The target is a sulfhydryl oxidase from Phytophthora, possibly only one domain of it.

Target sequence: MGFFTRSMPDKEEKECPVNRETLGNATWALLHTMGLAYPDKPSPEYQAKARTFMETLALLYPCGYCAEDFQKEVAKNPPRVNSRTTFSLWLCEQHNLVSIKLDKPTFECTMANLEERWWTGKPGCQSEK

Starting binder, a 63-residue minibinder: QRISDETLEEMFDFMLEAFDAIAEEMEEEEEDEEGGEEAEEERIRIFYRLISYLLRQFRQLRQ

The structures described here and the changes in binding alike come from computational models; none of it was measured in a laboratory.

Trial 1 made two mutations to the starting binder, Asp5Glu and Glu9Leu, both on helix 1. Together they are predicted to be helpful, by a plain margin. Glu9 had been in a mixed position: it formed a salt bridge with the target's Lys49 but also sat near Glu45, another negative charge. Leu9 gave up both interactions and lay against Glu45, Tyr46 and Lys49 instead. At position 5, aspartate had made only slight contact with the target's Pro39, whereas the longer glutamate hydrogen-bonded to Ser43, at both its side chain and its backbone, and touched Tyr46. Elsewhere, the binder's Ile3 lost its contact with Trp119. Removing a like-charge clash and gaining reach toward Ser43 may both have contributed, but the mutations were made together, so neither can be given the credit. The double mutant became the parent sequence.

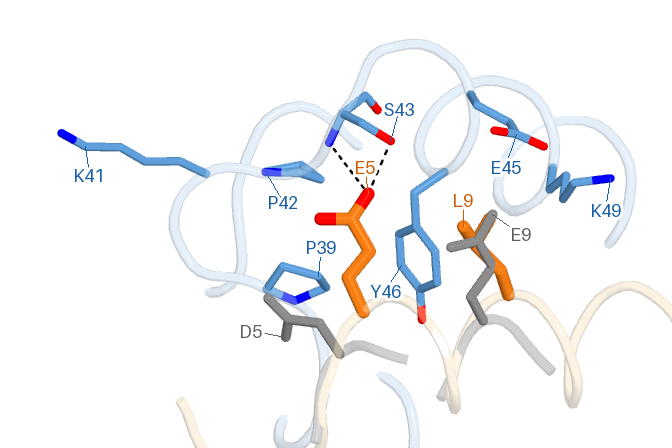
Asp5Glu and Glu9Leu near target residues Pro39, Ser43, Glu45, Tyr46 and Lys49, with the old side chains in gray, the new ones in orange and the target in blue. In every panel, a dashed line is a polar contact in that particular model; the text follows the consensus of the predictions, so the two can differ.

Trial 2 tested Arg43Tyr, near the start of helix 2. Computed binding stayed about level with the parent sequence. The arginine had made only marginal contact with the target's Pro62. Tyrosine lay more fully against that proline, and its side chain added a hydrogen bond to the backbone of Leu60. On paper that is a richer set of contacts, yet the prediction did not reward it, and the contacts don't say why. The parent sequence was kept.

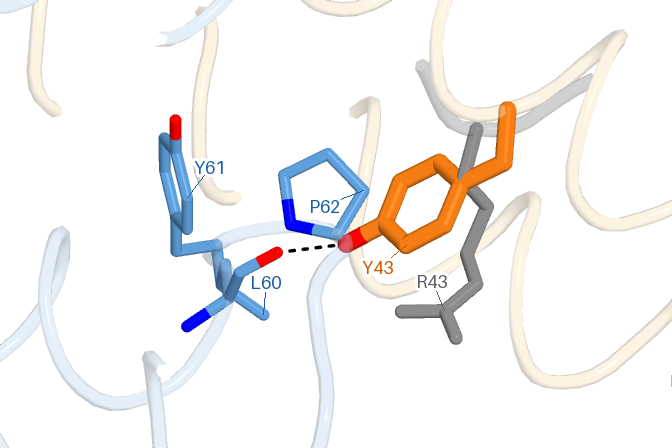
Arg43Tyr beside target residues Leu60, Tyr61 and Pro62.

Trial 3 paired Leu9Met on helix 1 with Ile44Val on helix 2. The pair is predicted to be harmless, with no real gain or loss. Met9 touched the same three target residues as Leu9 had: Glu45, Tyr46 and Lys49. Val44 likewise kept all of isoleucine's neighbors, Val18, Leu23 and Pro62. Both mutations swap one hydrophobic side chain for another, which probably explains why so little changed. The parent sequence stayed as it was, with Leu9 and Ile44.

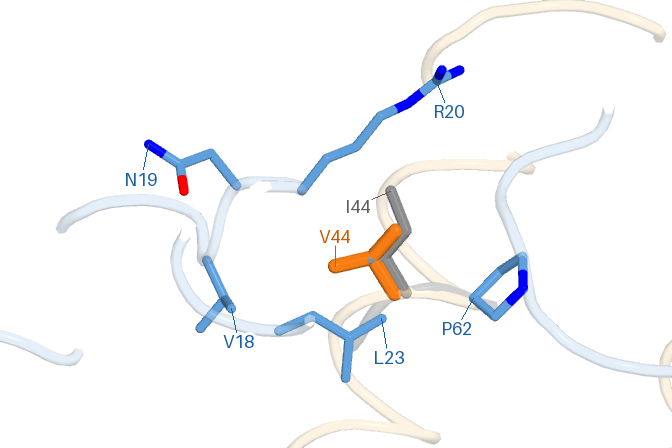
Ile44Val, one of the two mutations in this trial, with target residues Val18, Leu23 and Pro62.

Trial 4 made Ile44Val alone. It too came out roughly even with the parent sequence in silico. This time the modelled valine kept Leu23 and Pro62 but lost touch with Val18, a modest loss in line with its smaller size. Since the contact with Val18 survived in one model of this mutation and not in the other, it is best not to read much into it. Ile44 was retained.

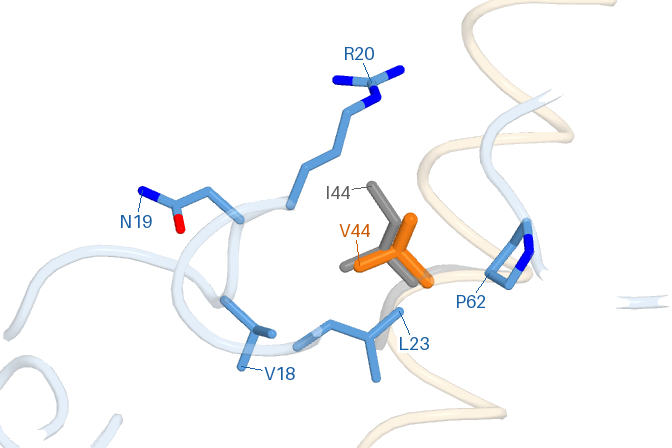
Ile44Val on its own, with target residues Val18, Leu23 and Pro62.

Trial 5 put a polar side chain at the same place, Ile44Gln. Again, affinity is expected to be about the same. Glutamine, like valine in the previous trial, stayed against Leu23 and Pro62 without reaching Val18, and its side chain gained a hydrogen bond to the backbone of Pro62. That new bond may have offset the loss of a greasy side chain. Across the isoleucine, valine and glutamine versions, the contacts with Leu23 and Pro62 were the constant feature. The parent sequence did not change.

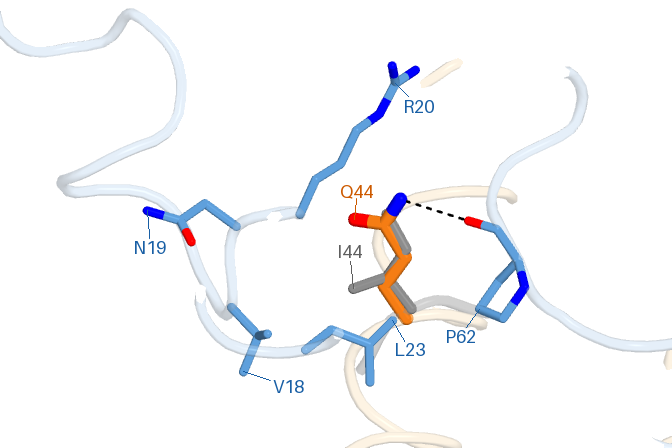
Ile44Gln with target residues Val18, Leu23 and Pro62.

Trial 6 trimmed a long side chain near the end of helix 2: Arg62Ala. The model expects this neither to help nor to hurt appreciably. Arg62 had rested against the target's Trp119 and hydrogen-bonded to its backbone. Alanine is too short to make that bond with its side chain, though it still touched the tryptophan. The hydrogen bond therefore seems to add little to the prediction, perhaps because the contact with Trp119 was partly preserved. Arg62 remained in the parent sequence.

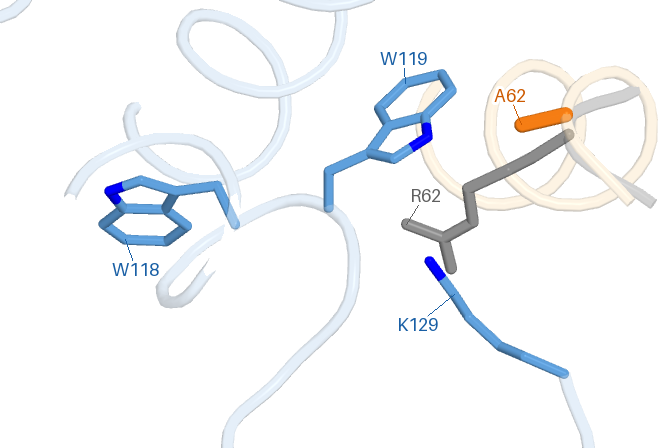
Arg62Ala beside target residues Trp118 and Trp119.

Trial 7 returned to helix 1 with Phe12Leu. This mutation outperforms the parent sequence in silico by a large margin. Phe12 had been surrounded by the target's Met34, Tyr46, Lys49, Ala50 and Phe53. Leucine kept all of these except Met34, and the neighboring Leu9 lost its contact with Lys49. Counting contacts would thus suggest a small loss, not a large gain. One possible reading is that the smaller side chain fits this hydrophobic patch with less crowding, but the contacts alone do not show it. Leu12 was carried forward, joining Glu5 and Leu9 in the new parent sequence.

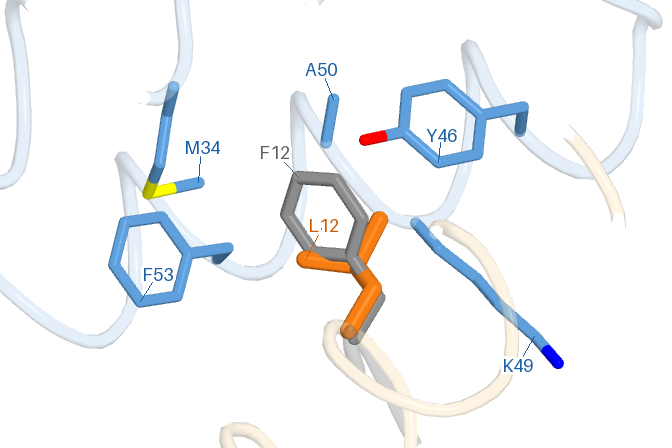
Phe12Leu among target residues Met34, Tyr46, Lys49, Ala50 and Phe53.

Trial 8 replaced an aromatic residue on helix 2 with a polar one, Phe58Gln. Predicted affinity hardly moved. The phenylalanine had touched Leu30, Thr33, Met34 and Ala37 on the target. Glutamine kept only Thr33 from that group, while its side chain formed a hydrogen bond to the backbone of Leu30. As with glutamine at position 44, a new polar interaction may have made up for lost hydrophobic contact. The parent sequence kept Phe58.

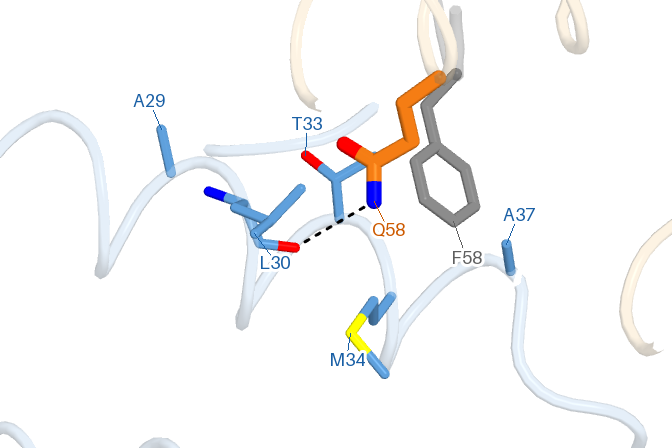
Phe58Gln with target residues Leu30, Thr33, Met34 and Ala37.

Trial 9 made Glu28Ala, in the acidic stretch toward the end of helix 1. It is predicted to be harmless. Neither the glutamate nor the alanine had any lasting contact with the target, so the mutation removed a negative charge without disturbing the modelled interface. That distance is the likeliest reason for the flat result. Glu28 stayed in place.

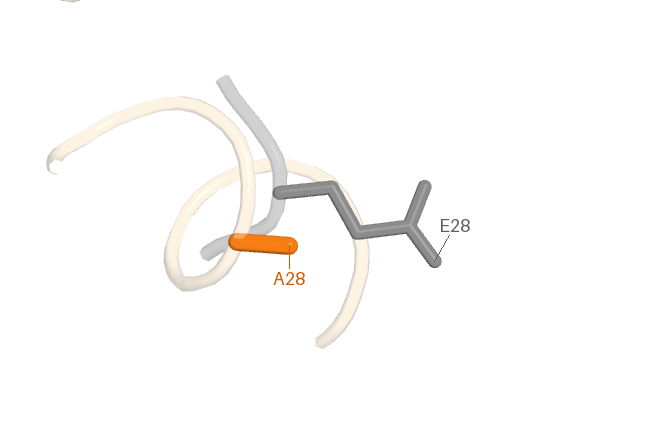
Glu28Ala, with no target residue close enough to be drawn.

Trial 10 tested Glu41Gln, early in helix 2. Computed binding was essentially unchanged. Glu41 had no consistent partner on the target, whereas the side chain of Gln41 made a hydrogen bond to the backbone of Val18. Gaining one such bond, at a position that had been idle, was evidently not enough to shift the prediction. The parent sequence went on with glutamate here.

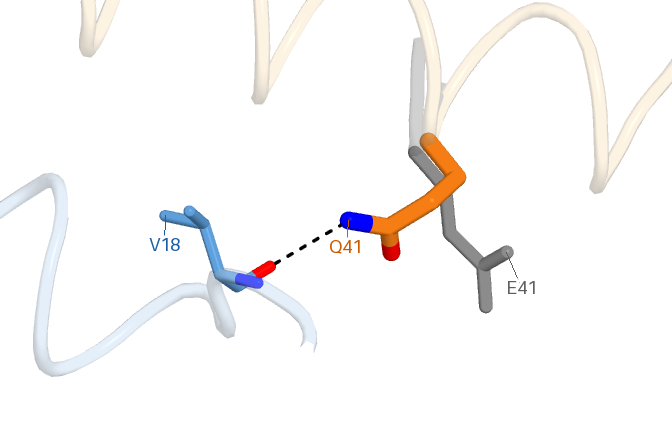
Glu41Gln beside target residue Val18.

Trial 11 combined two mutations, Leu16Tyr on helix 1 and Tyr48Trp on helix 2. The pair is expected to reduce affinity. Tyr16 still touched Lys49, Thr52 and Phe53, as leucine had, and its side chain added hydrogen bonds to the backbones of Lys49 and Phe53. Trp48 kept every one of tyrosine's neighbors: Val18, Thr22, Leu23 and Ala26. The losses appeared elsewhere, where Leu12 no longer met Ala50 and Ala23 no longer met Leu60, although Arg62 gained a hydrogen bond to the backbone of Trp118. Both new side chains are larger than the old ones, so they may have pushed their surroundings slightly out of place. Which of the two did the harm cannot be told from this trial. Neither was carried forward.

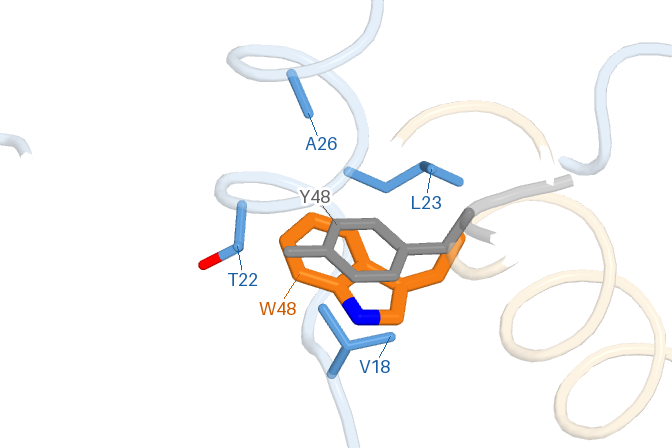
Tyr48Trp, one of the two mutations in this trial, with target residues Val18, Thr22, Leu23 and Ala26.

Trial 12 came back to position 43 with Arg43Lys. The outcome was another near tie with the parent sequence. Lysine, like arginine, only grazed the target's Pro62, and the positive charge was preserved. Met26 on helix 1 picked up a contact with Pro62 as well, to no visible benefit. With so conservative a swap at so lightly engaged a position, a flat prediction is unsurprising. Arg43 was kept.

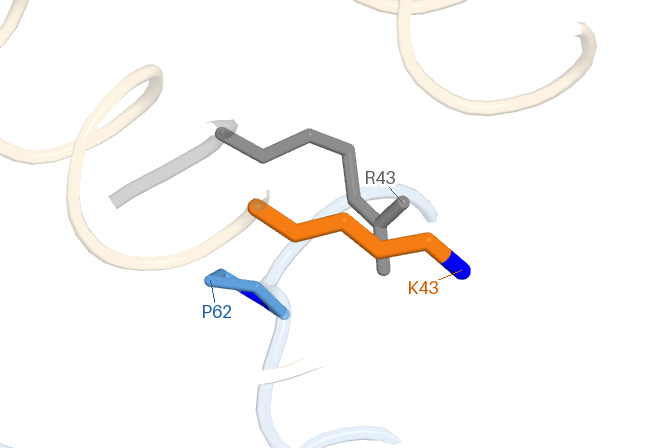
Arg43Lys near target residue Pro62.

Trial 13 tried Ile22Tyr, in the second half of helix 1. Computed binding goes up, by a plain margin. Ile22 had made no steady contact with the target, while the larger tyrosine reached Leu60. Other contacts shifted too: Glu5 now touched Ser43 and Ile51 touched Thr27, but Phe47 lost Leu60 and Leu54 lost Leu30. The likeliest reason for the gain is that a bulky aromatic side chain brought an unused position into the interface, though the mixed changes elsewhere leave some doubt. Tyr22 was added to the parent sequence.

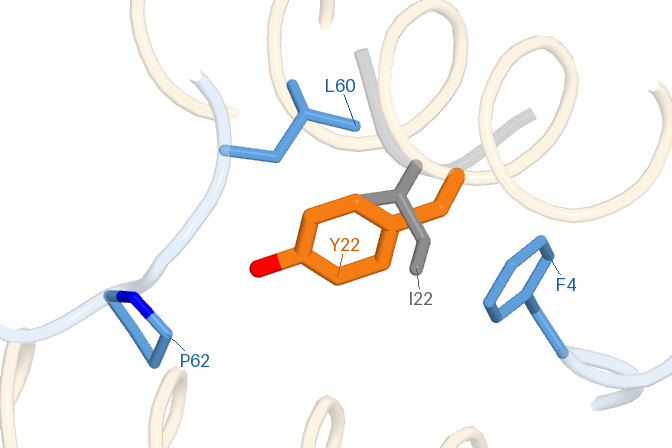
Ile22Tyr near target residues Phe4, Leu60 and Pro62.

Trial 14 changed a hydrophobic residue near the start of helix 1, Leu8Gln. This one underperforms in silico. Leu8 had sat against the target's Ala37, Pro39 and Tyr46. Glutamine lost Pro39 but kept the other two, and its side chain gained hydrogen bonds to Tyr46 and to the backbone of Ala37. Leu12 also lost its contact with Ala50. Here the added hydrogen bonds did not make up for the change, probably because a polar side chain suits this largely hydrophobic pocket poorly. Leu8 was restored.

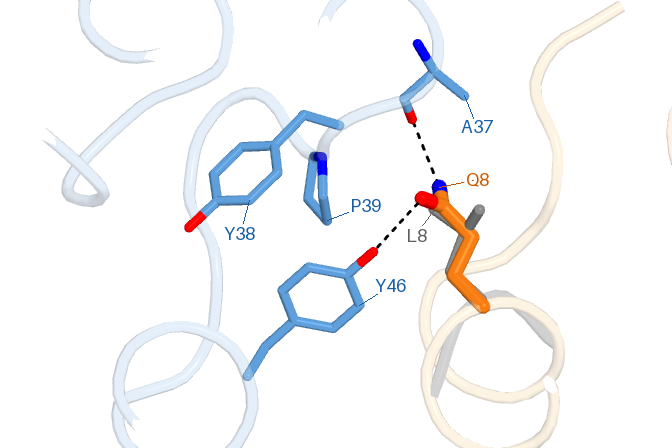
Leu8Gln with target residues Ala37, Pro39 and Tyr46.

Trial 15 repeated Glu41Gln, now in a parent sequence that carried Tyr22. Once more, the mutation is predicted to make no real difference. The contacts told the same story as before: no steady partner for glutamate, and a hydrogen bond from glutamine's side chain to the backbone of Val18. The agreement between the two backgrounds strengthens the view that this bond counts for little in the model. Glu41 stayed.

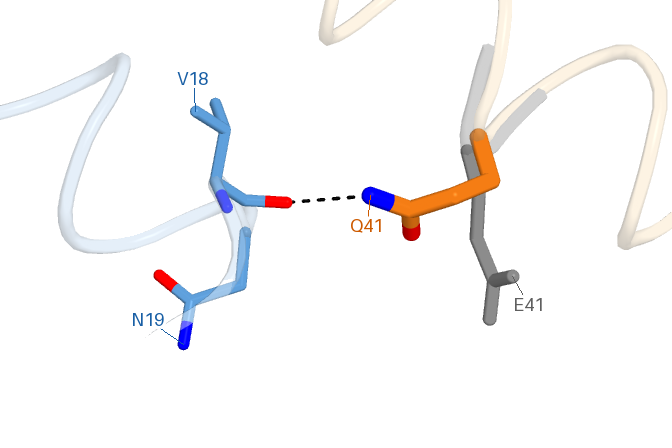
Glu41Gln, in the later parent sequence, beside target residues Val18 and Asn19.

Trial 16 introduced charges at two hydrophobic positions, Leu8Arg on helix 1 and Phe58Glu on helix 2. Together they are expected to hurt binding. Arg8 kept only Tyr46, losing Ala37 and Pro39. Glu58 stayed near Thr33 and Met34 but lost Ala37, while Leu54 regained Leu30. Charged side chains are costly to bury against hydrophobic neighbors, which could apply at either site. The pair cannot be separated here, although Leu8 had already responded badly to glutamine, and Phe58 had tolerated it in an earlier parent. Both original residues were kept.

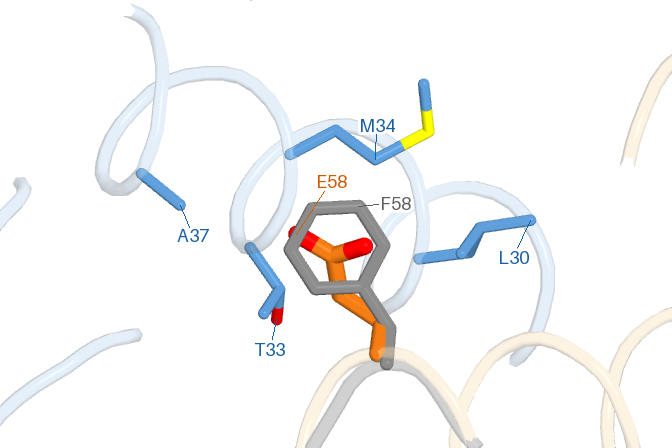
Phe58Glu, one of the two mutations in this trial, with target residues Leu30, Thr33, Met34 and Ala37.

Trial 17 tested Arg49Phe, on helix 2. Predicted binding was about the same as the parent's. Neither side chain made any steady contact with the target, so a large change in chemistry, from charged to aromatic, had little at the interface to act on. The parent sequence again stood.

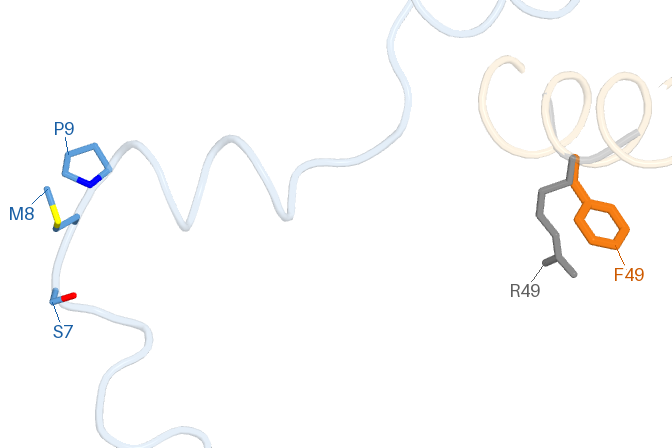
Arg49Phe, with the nearby target residues Ser7, Met8 and Pro9.

The best design overall was therefore the parent sequence that emerged from trial 13, with Asp5Glu, Glu9Leu, Phe12Leu and Ile22Tyr. Its predicted binding is far better than that of the starting binder.

Final binder: QRISEETLLEMLDFMLEAFDAYAEEMEEEEEDEEGGEEAEEERIRIFYRLISYLLRQFRQLRQ

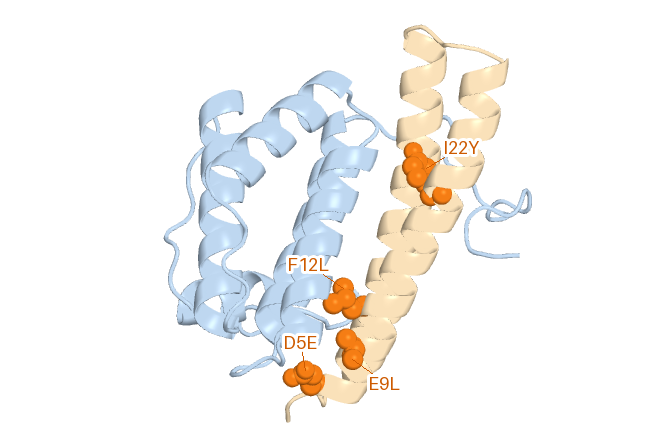
The whole final complex, with the target in pale blue, the binder in pale orange and the side chains that differ from the start as orange spheres.

What this target seems to want, as far as the predictions go, is two helices that offer it a mostly hydrophobic face. On helix 1, Leu8, Leu12, Met15, Leu16 and Phe19 line up against a surface that includes Ala37, Tyr46, Ala50, Phe53 and Leu60. On helix 2, Ile44, Phe47, Tyr48, Ile51, Leu55 and Phe58 cover Leu23, Ala26, Leu30 and Pro62, among others. Several of these residues were never varied, so their importance is inferred from their contacts alone.

Among the tested positions, the predictions favor leucine over phenylalanine at position 12, the largest single gain, and tyrosine over isoleucine at position 22, where it can reach Leu60. They also favor glutamate at position 5 together with leucine at position 9, near Ser43 and Tyr46, though the share of each is unknown. Position 8 is best left hydrophobic: glutamine there was predicted to be harmful by itself, and arginine was part of a harmful pair. Enlarging positions 16 and 48 together also looks unwise, with the blame unassigned.

Other places appear forgiving. Position 44 accepted valine or glutamine, position 58 accepted glutamine, and position 62 accepted alanine, all without a clear change; glutamate at 58 remains in doubt because it was tested only alongside Leu8Arg. Positions 28, 41, 43 and 49, with little or no contact to begin with, gave flat results whatever was tried. Salt bridges from Arg2 to Asp40, Asp13 to Lys49 and Glu40 to Arg20 appear in the final model and are reasonable to keep, but no trial tested them.

The broader lesson is that an extra hydrogen bond was no guarantee of better predicted binding, and a lost contact no guarantee of worse. For this target, the predictions favor hydrophobic side chains of the right size at the center of the interface, and they give little reason to spend effort on positions that never reach it.